The target is the putative Se/S carrier protein-like domain-containing protein from Bacillota.

Target sequence: MKEYYIAVFKSKNYAMQIFYTLENHGYYFFNLISTPAQISGGCGYSIKFNRLSDIEYFRIVAGDLNSILQGVYSVERINGKRYYENITI

Starting nanobody, numbered sequentially rather than by an antibody scheme: QVQLQESGGGLVQAGGSLRLSCAASGRTDSIFIVGWFRKAPGKEREFVAAIFSKSGTLYYADSVKGRFAFSRDNAKNTVYLQMNSLKPEDTAVYYCVAFVVTNPGTRNSEGYDYWGQGTQVTVSS

All structures and outcomes here were obtained by computation, not by experiment.

The first variant carried Asp29Ser, in the binder's CDR1, where the aspartate had no lasting contact with the target. Swapped into the starting design, the change did not alter predicted binding. Ser29 was equally unengaged, which probably explains why removing the charge mattered little. The starting design remained the incumbent, the best design so far.

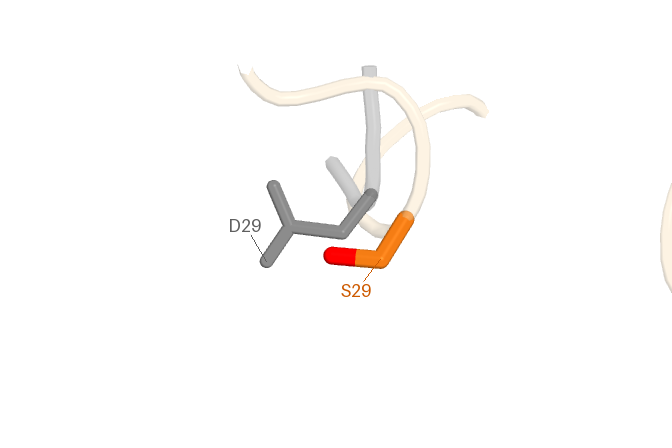
Asp29Ser is shown with the old side chain gray and the new one orange; target residues, blue in close-ups, are too distant to appear here. These views use one predicted model apiece and draw its polar contacts as dashes; some don't hold up in repeat predictions, and the text doesn't count them.

The next variant combined Phe99Val + Gly111Glu in CDR3. Phe99 had rested against the target's helical Glu56, Tyr57 and Ile60, while the Gly111 backbone hydrogen-bonded to target Arg51. Compared with the incumbent, its predicted binding was judged worse. The complex could not be modelled reliably, so no contacts explain the loss, and neither change can be blamed alone.

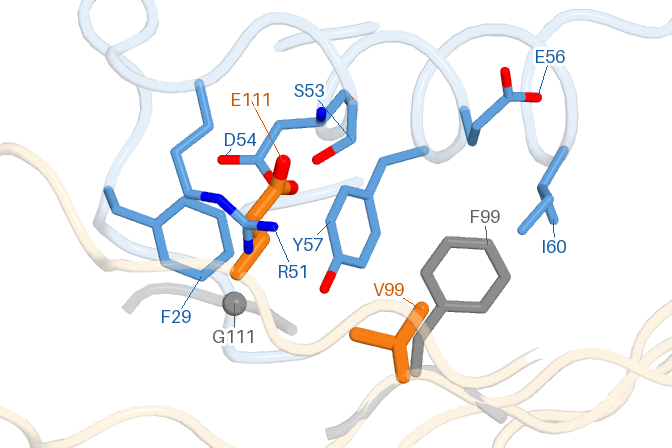
Phe99Val + Gly111Glu is laid onto the earlier design's pose, near target Arg51, Glu56, Tyr57 and Ile60.

Thr102Leu altered a CDR3 residue with no consistent partner on the target. Against the incumbent, the variant tied on predicted affinity and was not kept. Leu102 found no partner either, suggesting that added hydrophobic surface is of little use unless it reaches the target.

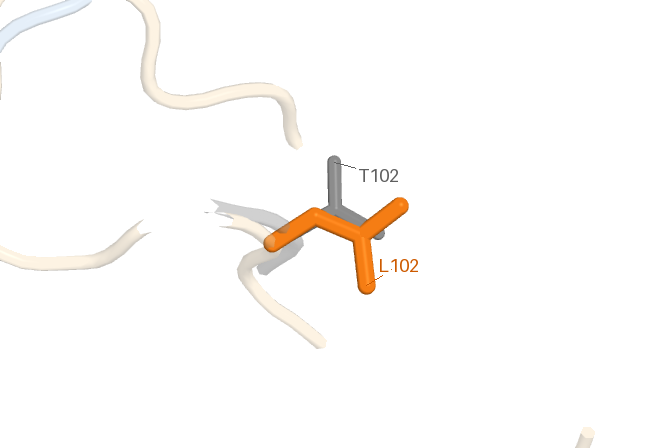
Thr102Leu is shown with no target residue near enough to draw.

Asp113Leu replaced a CDR3 aspartate that formed a salt bridge with target Arg51. Were the binder to take it on, the expected result would be no change in binding, so the incumbent stood. Leu113 lay against target Glu56 and Tyr57, while the binder's Glu110 and Tyr112 took over Arg51 and its Phe37 reached target Arg59. The new contacts apparently offset the lost one.

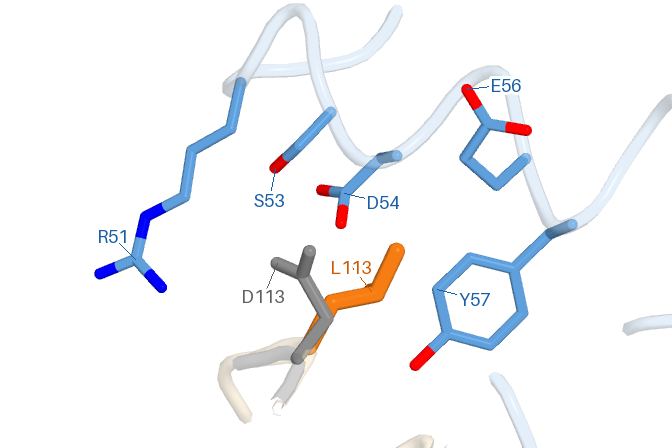
Asp113Leu is shown with target Arg51, Ser53, Asp54, Glu56 and Tyr57.

Val101Leu lengthened a CDR3 side chain that touched Tyr27 and Phe29 in a target loop. In the modelled complex this was an affinity-enhancing change, and the variant became the incumbent. Leu101 kept both aromatic partners and may have filled the space beside them more snugly. Elsewhere, binder Asp62 met target Gly63 and Asp64, forming a backbone hydrogen bond with the glycine, while binder Asp113 lost its salt bridge.

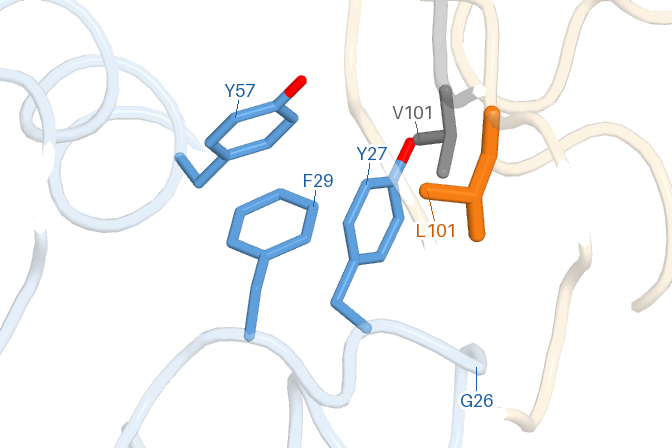
Val101Leu is shown with target Gly26, Tyr27, Phe29 and Tyr57.

Phe99Met put a flexible thioether in place of the ring lying on target Glu56, Tyr57 and Ile60. Predicted affinity after the change was greatly reduced, and it was set aside. No dependable binding geometry emerged, so contacts cannot say why methionine fared poorly in this incumbent.

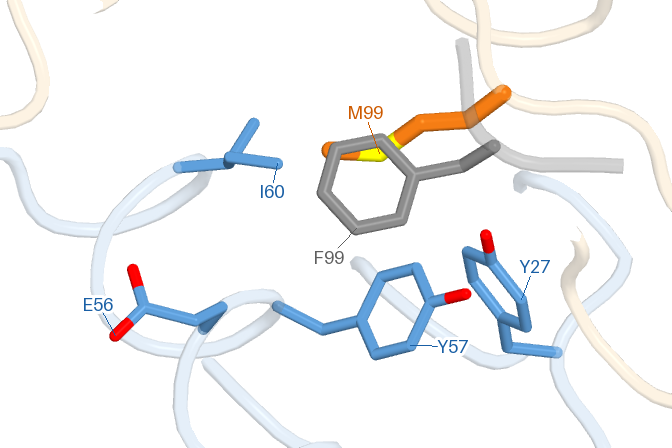
Phe99Met is shown with target Tyr27, Glu56, Tyr57 and Ile60.

Gly105Ser added a side chain where CDR3 only grazed target Gly26 and Tyr28. Introduced into the incumbent, it severely impaired predicted binding and was dropped. The binder's placement became uncertain. The loop may need glycine's small size or backbone freedom, though no modelled contact confirms this.

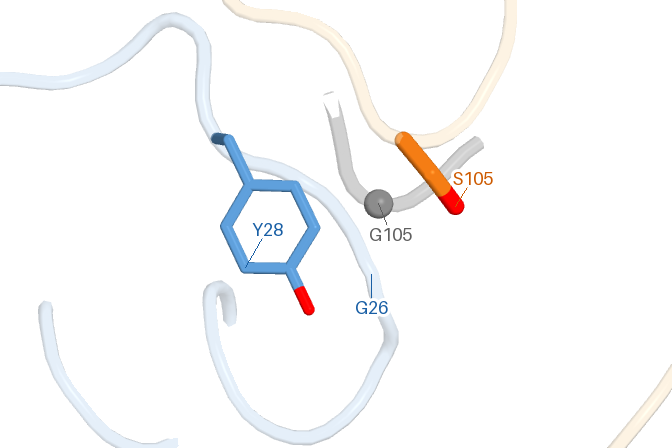
Gly105Ser is shown with target Gly26 and Tyr28.

Phe32Ser + Asp113Ile changed a CDR1 ring that leaned on target Tyr27 and a CDR3 aspartate by then without a stable partner. Weighed against the incumbent, the variant's computed binding was better, and both changes were carried forward. Ser32 still touched Tyr27 and now hydrogen-bonded to it, while Ile113 settled against target Ser53 and Glu56. Binder Arg107 also engaged target Tyr28, and binder Phe37 reached target Arg59. The new hydrogen bond and the removal of a carboxylate near the acidic Glu56 are both plausible benefits, but their shares cannot be separated.

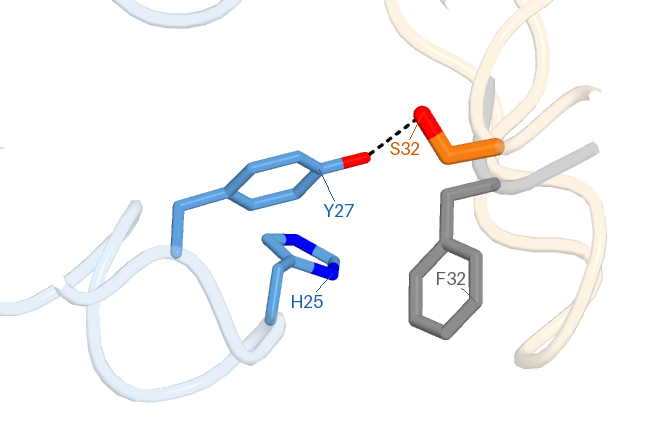
Phe32Ser is shown with target His25 and Tyr27.

Phe52His + Glu110Asn replaced a CDR2 ring in contact with target His25, Tyr27, Ile60 and Val61, and a CDR3 glutamate salt-bridged to target Arg51. Against the incumbent, the variant lost on predicted affinity and was discarded. His52 hydrogen-bonded to His25 but left the other partners, and Asn110 merely brushed target Phe29. Binder Thr57 and Tyr112 also lost their hold on the target. A polar imidazole may cover the largely nonpolar patch poorly, although the paired change prevents firm attribution.

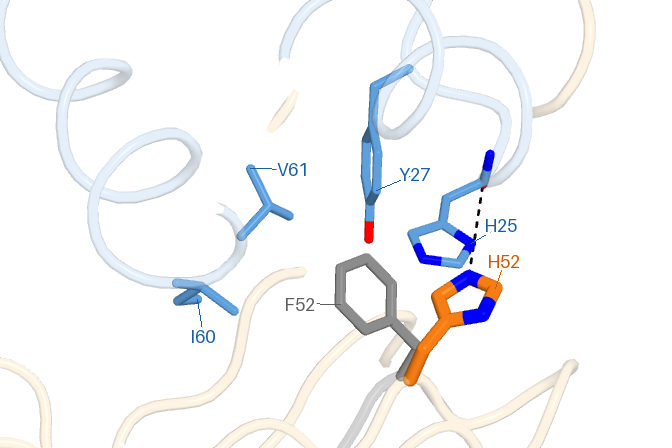
Phe52His is shown with target His25, Tyr27, Ile60 and Val61.

Thr57Ile altered a CDR2 residue lying against target His25. Were the binder to adopt it, no change in binding would be expected, and threonine was retained. Ile57 touched the same histidine, which suggests that this contact did not need a hydroxyl. Binder Ser32 lost its packing with target Tyr27, and the polar links from binder Glu110 and Tyr112 to target Arg51 lapsed, without evident net cost.

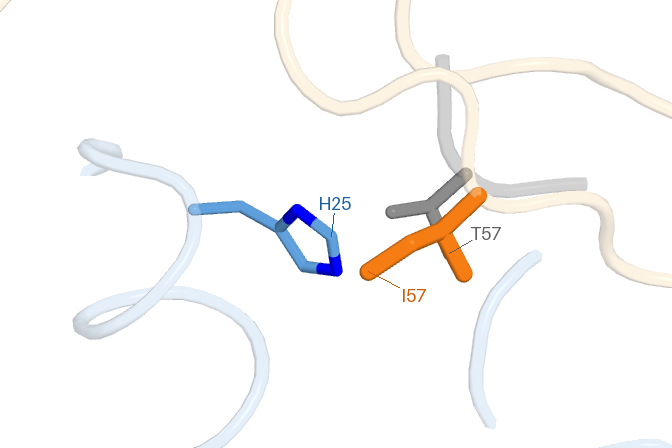
Thr57Ile is shown with target His25.

Ile33Leu moved the branch point of a CDR1 side chain nestled among target Tyr27, Tyr57 and Ile60. For the modelled complex this was an affinity-reducing change, so isoleucine stayed. Leu33 held Tyr57 and Ile60 but lost Tyr27. Since the two side chains are isomers, shape probably decided whether this position could span the target's loop and helix.

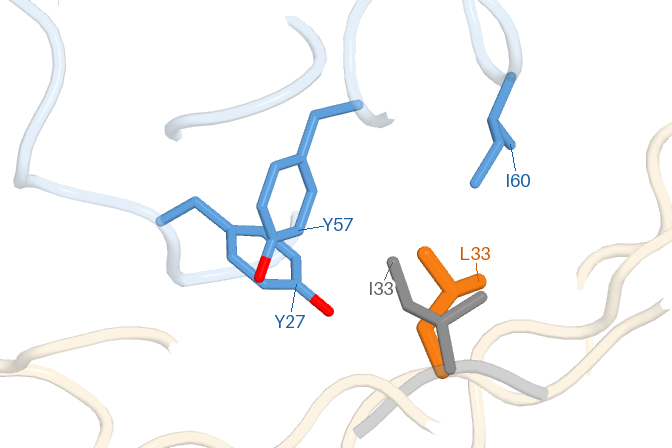
Ile33Leu is shown with target Tyr27, Tyr57 and Ile60.

Phe52Gly removed the CDR2 side chain that met target His25, Tyr27, Ile60 and Val61. Computed affinity afterwards was sharply reduced, and the incumbent stood. Gly52 made no persistent contact. Binder Ile33, Thr57 and Asp62 also lost interactions, and new ones from Tyr59 and Trp115 did not compensate. The ring most likely filled a hydrophobic space and helped to seat the surrounding interface.

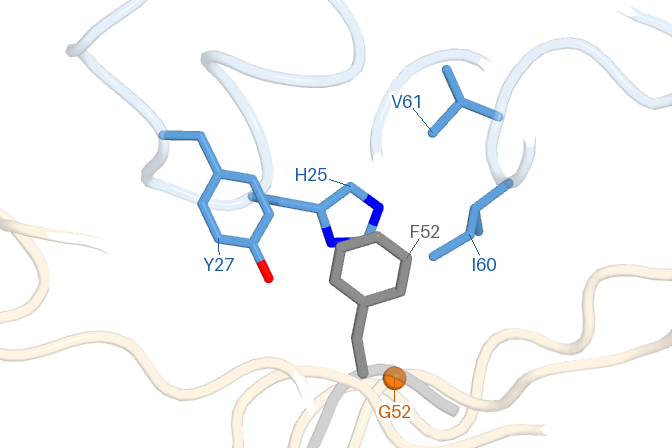
Phe52Gly is shown with target His25, Tyr27, Ile60 and Val61.

Ile33Met + Gly111Phe changed the isoleucine set among target Tyr27, Tyr57 and Ile60, and a CDR3 glycine that skimmed target Phe29, Arg51, Asp54 and Tyr57. Swapped into the incumbent, the pair greatly impaired predicted binding and was rejected. There was no trustworthy pose to interpret. Crowding at position 111 and a poorer fit at 33 are both possible, but neither was isolated.

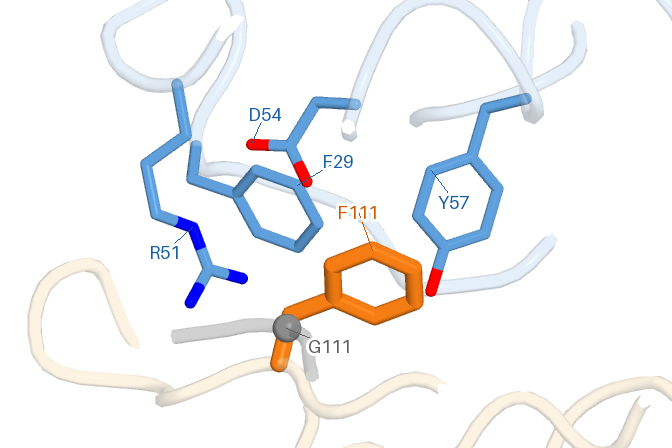
Gly111Phe is shown with target Phe29, Arg51, Asp54 and Tyr57.

Glu110Tyr replaced the CDR3 glutamate paired with target Arg51. Set beside the incumbent, its predicted binding was judged equivalent, and it was not adopted. Tyr110 lay along Arg51 and hydrogen-bonded to it, while binder Tyr112 let go of that arginine and Ser32 lost its packing with target Tyr27. A neutral partner seemed to serve Arg51 about as well as a charged one.

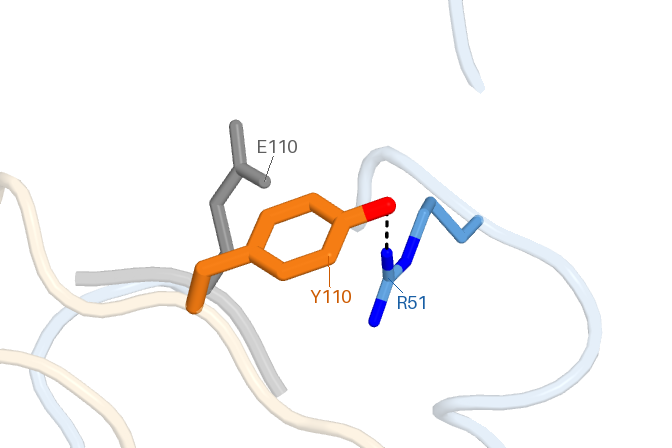
Glu110Tyr is shown with target Arg51.

Phe52Tyr + Ile113Asp added a hydroxyl to the ring facing target His25, Tyr27, Ile60 and Val61, and restored aspartate where isoleucine touched target Ser53 and Glu56. Against the incumbent, the variant lost heavily on predicted affinity and was dropped. Tyr52 no longer reached Val61, and Asp113 had no regular partner. The links from binder Asp62 to target Gly63 and the Glu110 salt bridge also disappeared. A hydroxyl in a nonpolar site, a negative charge near Glu56, or both could have been responsible.

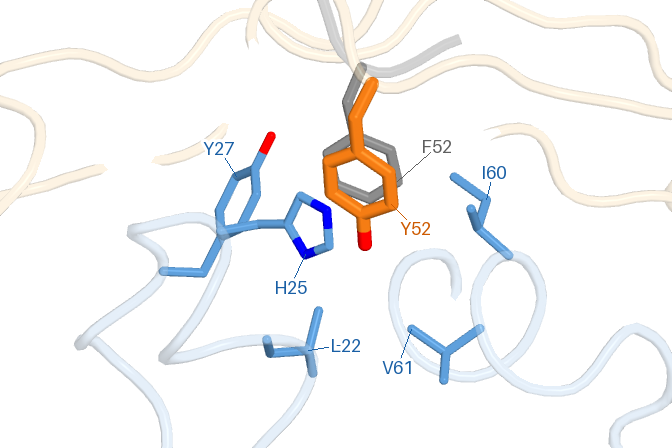
Phe52Tyr is shown with target Leu22, His25, Tyr27, Ile60 and Val61.

Glu110Met + Tyr112Phe removed the CDR3 groups that held target Arg51 by a salt bridge and a hydrogen bond. Were the binder to take on both, the predicted result would be no change in binding, and the incumbent was kept. Met110 only grazed target Phe29, Phe112 made no lasting contact, and binder Ser32 again lost its packing. The bonds to Arg51 were probably worth little, as is common for polar pairs that compete with water.

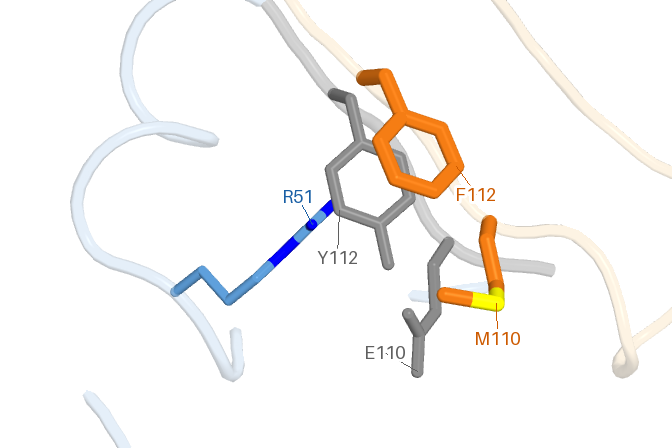
Glu110Met + Tyr112Phe is shown with target Arg51.

Phe99Met was tried again, replacing the ring on target Glu56, Tyr57 and Ile60 in a binder that now carried Ser32 and Ile113. Predicted affinity after the change was improved, and the variant became the incumbent. Met99 kept the same partners. Binder Leu101 reached target Gly26, and binder Gly105 and Ser109 hydrogen-bonded to the backbone of target Gly26 and Tyr28, respectively, while Ser32 and Phe52 gave up some packing. Methionine's flexibility may have let CDR3 settle against the target loop. Only Phe32Ser + Asp113Ile distinguished this variant from the earlier, much poorer one, so the benefit apparently depended on one or both of those changes.

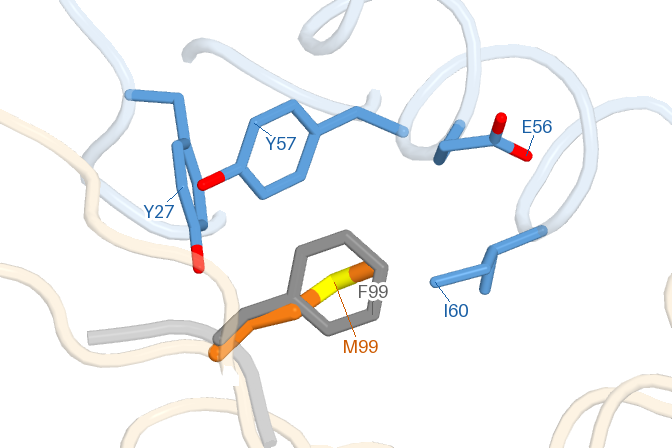
Phe99Met is shown with target Tyr27, Glu56, Tyr57 and Ile60.

The best design overall carried Phe32Ser + Phe99Met + Val101Leu + Asp113Ile. It was predicted to bind far better than the starting nanobody, and its interface was modelled with confidence.

Final sequence: QVQLQESGGGLVQAGGSLRLSCAASGRTDSISIVGWFRKAPGKEREFVAAIFSKSGTLYYADSVKGRFAFSRDNAKNTVYLQMNSLKPEDTAVYYCVAMVLTNPGTRNSEGYIYWGQGTQVTVSS

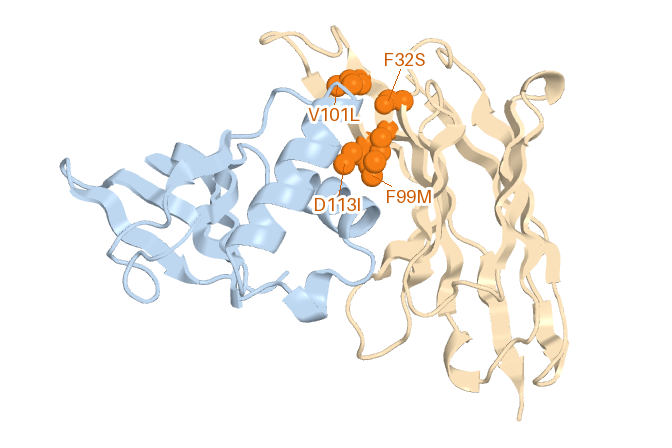
The whole final complex is shown with the target pale blue, the binder pale orange and the side chains that differ from the start as orange spheres.

The predictions favor a binder that covers the target's helical face around Glu56, Tyr57, Ile60 and Val61, and the neighboring stretch from His25 to Tyr28, with closely fitting nonpolar side chains. On the binder, single changes support phenylalanine at 52, isoleucine over leucine at 33, and leucine over valine at 101. Serine at 32, hydrogen-bonded to target Tyr27, and isoleucine at 113 are favored as a pair, and methionine surpassed phenylalanine at 99 only in their company. The binder's Phe37, Phe47, Tyr59 and Trp115 extend the modelled cover of the helix, with Arg45 salt-bridged to target Glu56, although none of these was varied.

The predictions disfavor removing the ring at 52 or replacing Gly105 with serine. More polar rings at 52 and large side chains at 111 also look unpromising, though they were seen only in paired changes. They offer little reward for reworking the side chains around target Arg51, for isoleucine at binder position 57, or for changing positions such as 29 and 102 that do not engage the target.